A surface crowded with lysine and arginine asks a binder to accommodate concentrated positive charge, while the nonpolar side chains and exposed backbone between those charges call for quite different chemistry. That is the problem at this site on the ribonuclease P protein component from Planctomycetota. Every structure and outcome here is computed, and none is measured.

Target sequence: MHYSFGKTRRVTRSGDFTKIIRLGTCVADGTLVLFALPMAASDEGMRIGITIPKKTGNAVVRNRWKRLIRESFRQQQANLPSGYEFIVRPKRGASLDWIAIQKSIPRLAKKAAKRASQVNSK

Starting binder: QKKPLDYMELWDEFEEVIDENLGDPNLYKKLQEFFKKRYGDQYEEIRDWIEIKYLNMMEDLKE

This is the structural model for those sequences.
Amino acid sequence: MHYSFGKTRRVTRSGDFTKIIRLGTCVADGTLVLFALPMAASDEGMRIGITIPKKTGNAVVRNRWKRLIRESFRQQQANLPSGYEFIVRPKRGASLDWIAIQKSIPRLAKKAAKRASQVNSK
Amino acid sequence: QKKPLDYMELWDEFEEVIDENLGDPNLYKKLQEFFKKRYGDQYEEIRDWIEIKYLNMMEDLKE
Repeated sequence: MHYSFGKTRRVTRSGDFTKIIRLGTCVADGTLVLFALPMAASDEGMRIGITIPKKTGNAVVRNRWKRLIRESFRQQQANLPSGYEFIVRPKRGASLDWIAIQKSIPRLAKKAAKRASQVNSK
Repeated sequence: QKKPLDYMELWDEFEEVIDENLGDPNLYKKLQEFFKKRYGDQYEEIRDWIEIKYLNMMEDLKE
């Protein structure tokens, strides 16, 4: 097991968001949707990008979602699978709920890593 | 005139069709028809993506 909790980087480029959503493993619950794409070999860190759909709410609501998702990830990153790029967004219609976000992030990250590892090679 | 596919937009559209038709026994067919109409010749490029995301979403939403 690598000690991959030392670095967390942001996904900021539009092309990287598109790539992760296109190629990444998707998981969802009633609170969040999460995509996970393995990073290159030997990269022990992780990257997180957050995208908040306009339909989620006004700018105040969207900024609160982004802040809580980012804070939840920061508090829990030691318990998340290493070596992945994650894109996280609110599930359509979800209510903003700190407790739900806290439960959702580790559950979905682990589910995505497990689902990704079950995909057979060609 | 051909533009690159925007998978963030594709996901927004995908999720909207799912939510608006949840419980419809023809949901997958409606999803296919929506994306065929909207993306035309590019639909074949995203067909497998749509199917995989659909199967995963349906499994996850049952929980």

The starting design, a 63-residue minibinder, meets the target with helices 1 and 3 and serves as the first lead.

## Round 1

The substitutions are D19→L + K53→S. Binder D19, in helix 1, forms salt bridges with target K91 and R92. Binder K53, in helix 3, hydrogen-bonds to the backbone of target G24 and rests against C26. Assuming the binder acquires both, the complex is predicted to be much less stable. No reliable pose emerges. Lost polar contacts on either helix could be responsible, and the starting design stays.

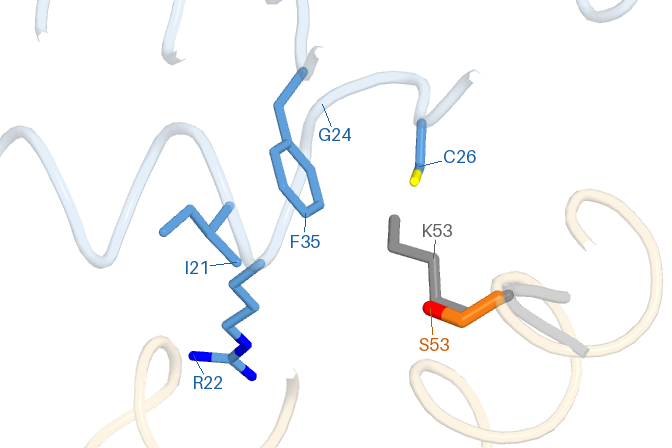
K53→S near target G24, C26 and F35, with the old side chain in gray, the new one in orange and target residues in blue. Here and below, any dashes link polar atoms that lie close in one sampled model; the text counts only contacts that most of the models share.

## Round 2

E59→I + E63→R replaces acids in helix 3 and the terminal loop that pair with target R115 and K111, respectively. Compared with the current lead, it produces looser predicted binding. I59 only grazes target R115, R63 finds no lasting partner, and other helix 3 contacts shift. Giving up charge pairing beside a basic patch is the likely cost.

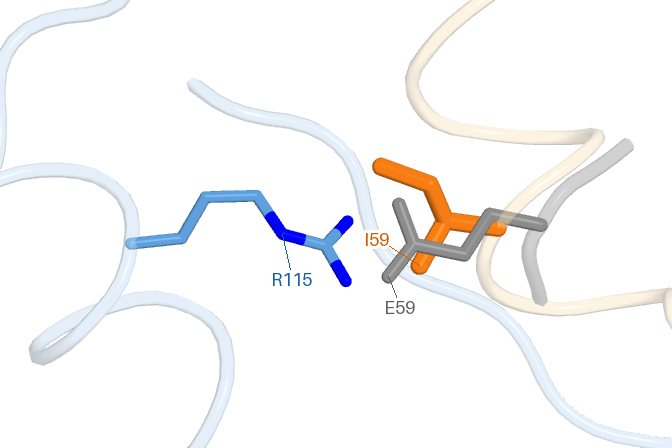
E59→I beside target R115.

## Round 3

In E15→N + W49→Y, the original helix 1 glutamate pairs with target R89 and K91 and bonds to the R92 backbone. The helix 3 tryptophan bonds to the backbone of target I21 and R22. The computed classification is strongly affinity-reducing. The variant cannot be placed with confidence, perhaps because the shorter side chains fall short of those partners.

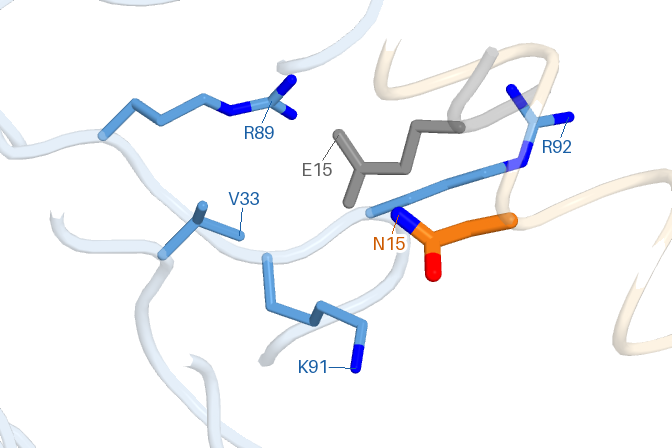
E15→N with target R89, K91 and R92.

## Round 4

D60→V changes a helix 3 aspartate that bonds to the backbone of target A28 and pairs with K111 and R115. The variant is predicted to bind far less strongly. Its placement is uncertain. Valine can make neither the side-chain hydrogen bond nor the salt bridges, so this lone substitution suggests that the carboxylate is an anchor.

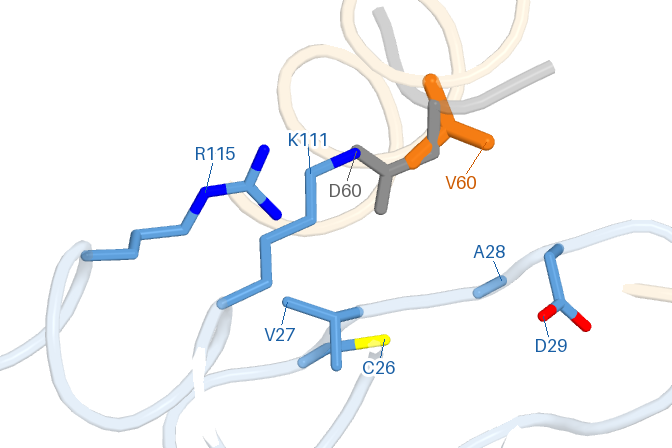
D60→V laid onto the earlier design's pose, near target A28, K111 and R115.

## Round 5

This round tries D19→L + E59→R, replacing the acid paired with target K91 and R92 and the one paired with R115. Binding drops sharply, per the model. No dependable arrangement results. Removing both acids and bringing an arginine toward target R115 plausibly trades attraction for repulsion.

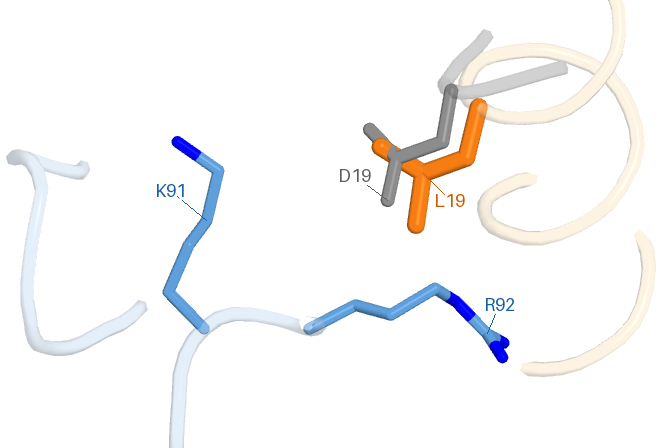
D19→L beside target K91 and R92.

## Round 6

R38→K + D60→I alters a helix 2 residue with no sustained target contact, along with the aspartate that meets target A28, K111 and R115. With both in place, predicted binding is much weaker than for the current lead. The pose is unresolved. Round 4 makes the loss of D60 the likelier cause, although R38→K is not tested alone.

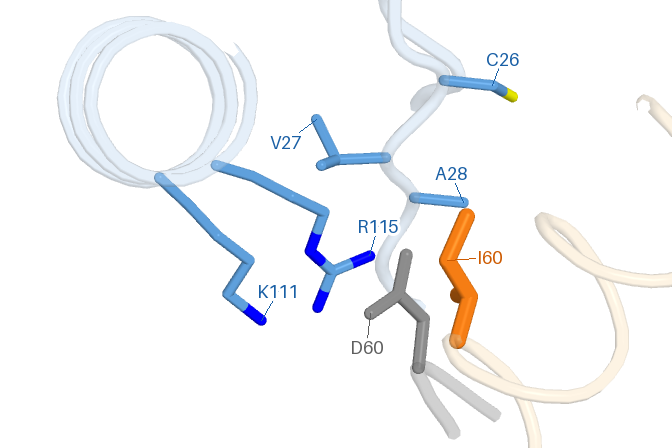
D60→I near target A28, K111 and R115.

## Round 7

L61→F enlarges a helix 3 residue that only brushes target K91. If the binder takes this substitution, the complex is expected to be far less stable. There is no trustworthy pose, and leucine's marginal contact does not explain so large an effect. The ring might disturb the binder's own packing.

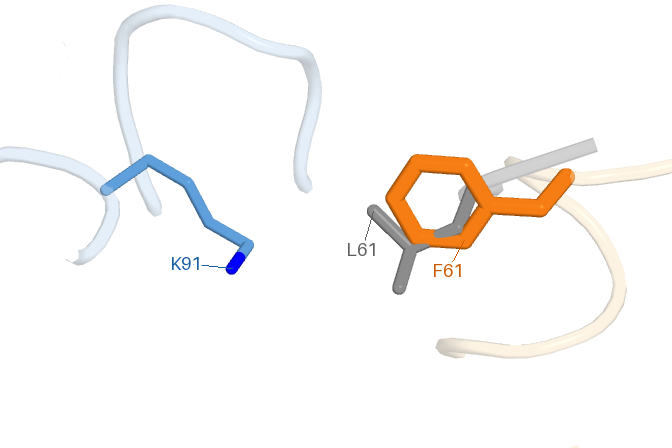
L61→F laid onto the earlier design's pose, beside target K91.

## Round 8

E16→D + N56→Q shortens a helix 1 acid and lengthens a helix 3 amide. E16 pairs with target K55 and lies against R92, while N56 lies against target R115. Relative to the current lead, the pair produces tighter modelled binding, and both substitutions are carried forward.

D16 now forms salt bridges with target K55 and R92. Q56 keeps the R115 contact and reaches target C26, touching it and bonding to its backbone. Binder K53 gains contact with target F35, and binder M57 exchanges target K91 for C26. Each substitution seems to position the same functional group better, but their contributions cannot be separated.

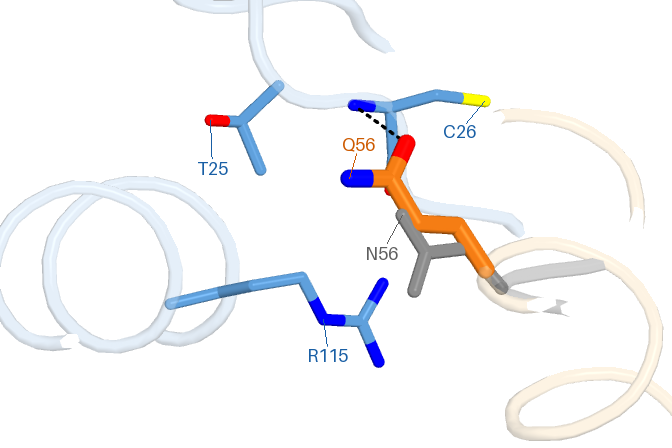
N56→Q with target T25, C26 and R115.

## Round 9

Q56→E puts a charge on the residue that bonds to target C26 and leans on R115. The prediction classes it as affinity-reducing. E56 keeps the backbone bond and touches target T25 and C26, but leaves R115, and binder M57 loses target C26. No salt bridge appears, so the carboxylate may pay for shedding water without a compensating partner.

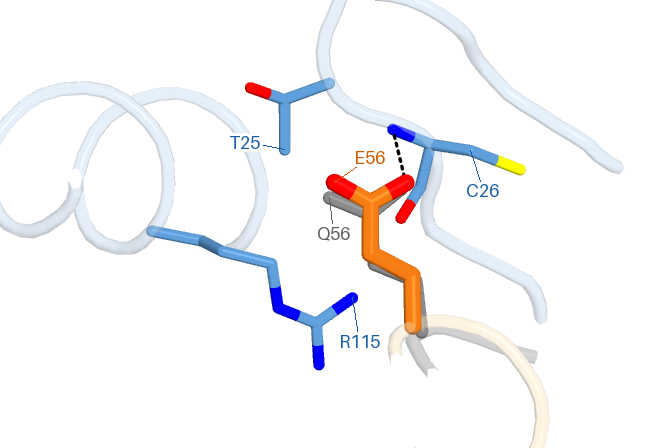
Q56→E with target T25, C26 and R115.

## Round 10

W11→V replaces the helix 1 indole that lies across target C26, V33, F35 and R89. In the model, this variant probably binds much less strongly. It settles into no clear pose. Valine is also hydrophobic, but presumably too small to cover this stretch of the target's sheet.

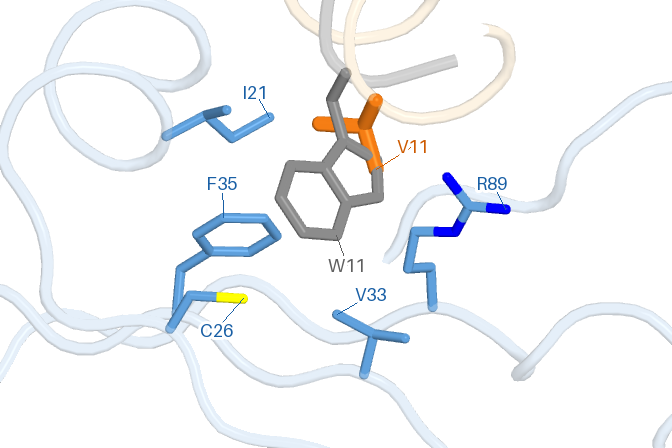
W11→V facing target C26, V33, F35 and R89.

## Round 11

Next is Y7→E + E20→Q, both in helix 1. Y7 nestles against target T18, I21 and R22, whereas E20 has no regular partner on the target. Computed binding falls steeply, and the binding geometry is uncertain. Lost aromatic packing is the likelier reason, one that an acid near target R22 apparently cannot offset.

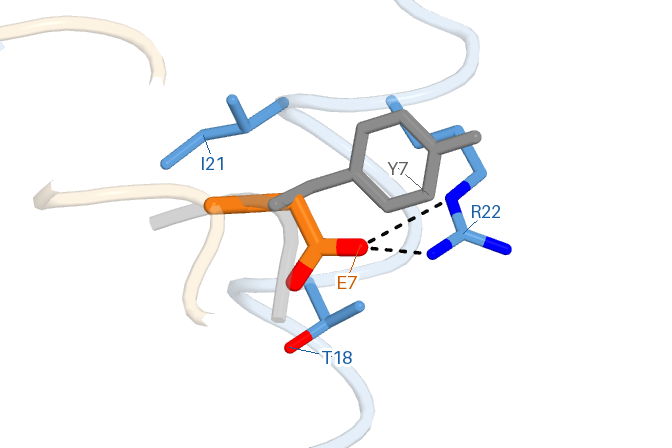
Y7→E near target T18, I21 and R22.

## Round 12

D16→Q + W49→Q replaces the acid paired with target K55 and R92 and the indole bonded to the backbone of target I21 and R22. With these in place, binding is expected to be far weaker than for the current lead. No convincing pose is found. Glutamine can hydrogen-bond, but offers neither the charge nor the broad ring, and either loss could matter.

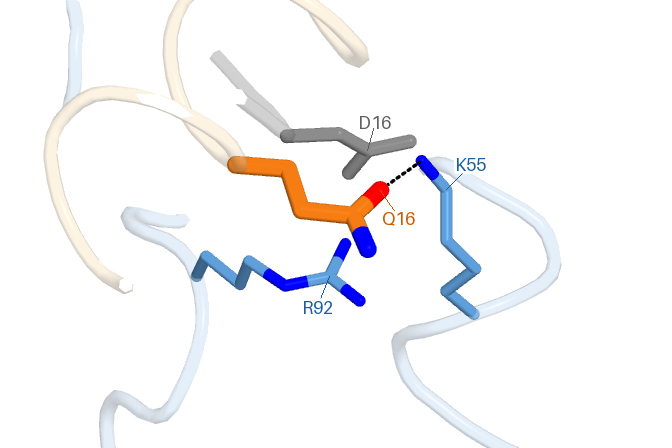
D16→Q beside target K55 and R92.

## Round 13

The substitutions are M8→V + D60→M. M8, in helix 1, touches target F17 and I21, while D60 engages target A28, K111 and R115. Assuming both are adopted, the modelled complex is less stable.

V8 touches only target I21, and M60 lies against target V27 and A28 without aspartate's polar bonds. The backbones of binder L5 and Y7 gain bonds to target T18, and binder E63 pairs with target R115, but binder Q56 and M57 lose packing. Earlier rounds point to position 60 as the likely liability.

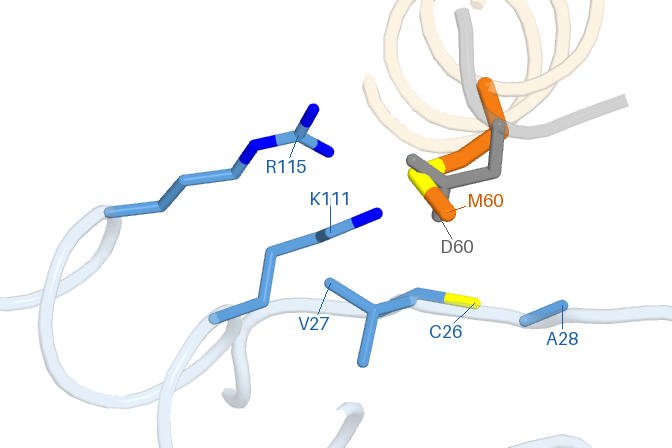
D60→M near target V27, A28, K111 and R115.

## Round 14

D60→N keeps the shape but removes the charge of the residue that meets target A28, K111 and R115. Set against the current lead, it gives looser predicted binding. N60 touches target V27 and hydrogen-bonds to R115, but the salt bridges and the A28 backbone bond disappear. A neutral polar group seems to do only part of the carboxylate's work.

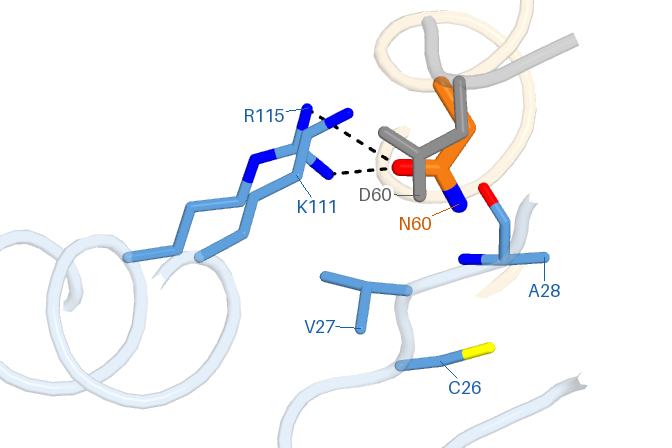
D60→N near target V27, A28, K111 and R115.

## Round 15

M8→H + D16→P changes helix 1 where it touches target F17 and I21 and where it pairs with target K55 and R92. The modelled classification is affinity-reducing. H8 contacts target F17, I21 and T51, while P16 merely rests against target R92. With position 8 still packed, the missing salt bridges and proline's tendency to distort helices are the likelier causes.

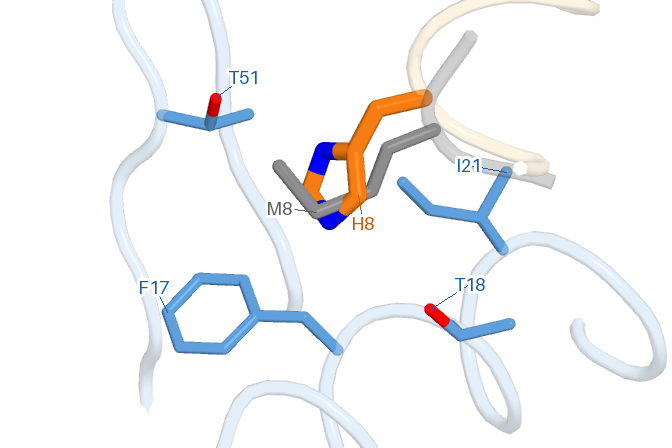
M8→H near target F17, I21 and T51.

## Round 16

Q56→D puts a short acid in place of the amide that reaches target C26 and R115. This variant is expected to bind far less strongly. Its contacts cannot be read reliably. Both acids fare worse than glutamine here, suggesting that charge is unwelcome, and aspartate may also be too short to reach the C26 backbone.

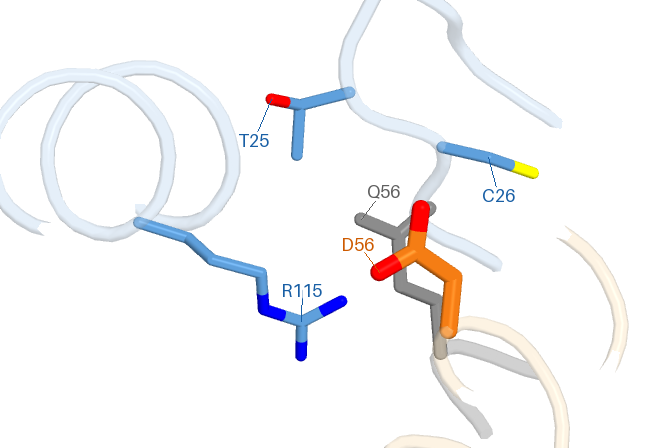
Q56→D with target T25, C26 and R115.

## Round 17

This round tries D19→L + D60→E. In the current lead, D19 rests against target R92, and D60 bonds to target A28 while pairing with K111 and R115. Binding drops greatly, according to the model.

L19 still touches target R92. E60 keeps the salt bridges but loses the A28 bond and sits against target V27, while binder Q56 and E59 lose their contacts with target R115. The longer acid may upset this network. However, D19→L also appears in the large predicted losses of rounds 1 and 5 and could share the blame.

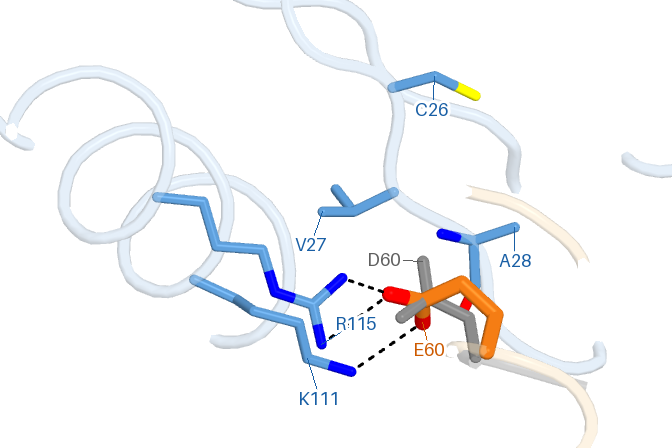
D60→E near target V27, A28, K111 and R115.

## Round 18

W49→D + D60→I changes helix 3 where it meets target I21 and R22 and where it meets target A28, K111 and R115. With the pair in place, computed binding is much weaker than for the current lead. The model offers no firm placement, plausibly because the helix loses attachments at widely separated points.

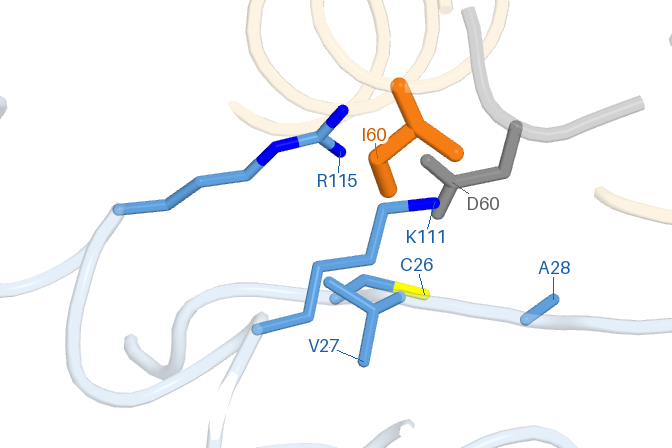
D60→I with target V27, A28, K111 and R115.

## Round 19

M8→V, by itself, shortens the helix 1 side chain that touches target F17 and I21. If the binder acquires it, the complex is predicted to be more stable, and the variant becomes the current lead.

V8 retains only target I21, and binder M57 loses target C26, but the backbone of binder Y7 gains a hydrogen bond to target T18. The smaller side chain may let helix 1 settle closer. That bond also appears in round 13, where D60→M probably masks the benefit.

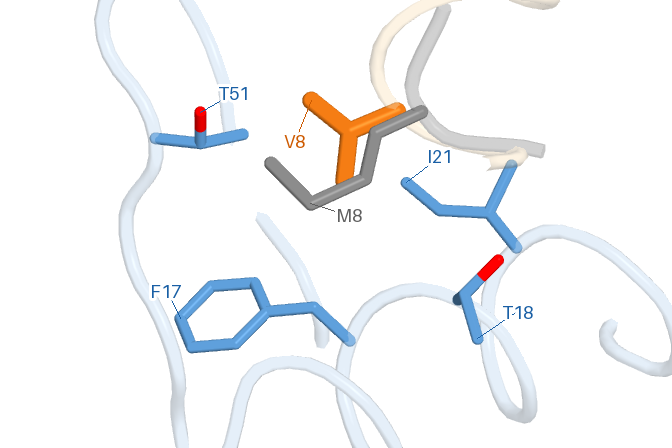
M8→V near target F17, T18 and I21.

## The resulting design

The best design carries M8→V + E16→D + N56→Q. It is predicted to bind far better than the start, and its interface is modelled with confidence.

Final sequence: QKKPLDYVELWDEFEDVIDENLGDPNLYKKLQEFFKKRYGDQYEEIRDWIEIKYLQMMEDLKE

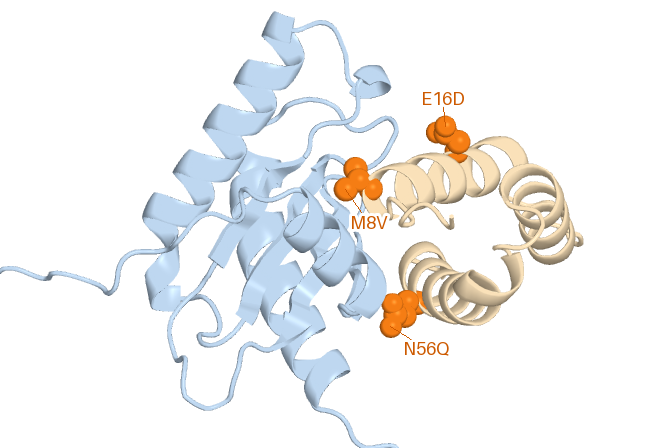
The whole final complex, with the target in pale blue, the binder in pale orange and side chains that differ from the start as orange spheres.

## What this target wants

The predictions favor aromatic packing flanked by well-placed acids. On binder helix 1, W11 covers the target's sheet, Y7 lies against target T18, I21 and R22, and compact valine suits position 8 better than methionine. Binder D12 and E15 pair with target R89, D16 pairs with target K55 and R92, and D19 rests against R92.

On helix 3, the predictions favor side chains that bond to the target's backbone: W49 to I21 and R22, K53 to G24, a neutral Q56 to C26, and D60 to A28. Binder D60, E59 and E63 also meet the charges of target K111 and R115. Every variant that replaces D60 fares worse.

Single substitutions argue against removing the charge at 60, placing an acid at 56, shrinking W11 to valine or enlarging L61 to phenylalanine. Paired substitutions suggest, less directly, keeping the aromatics at 7 and 49 and the acids at 15, 16, 19, 59 and 63. Even on this basic surface, the predictions favor negative charge only at particular positions.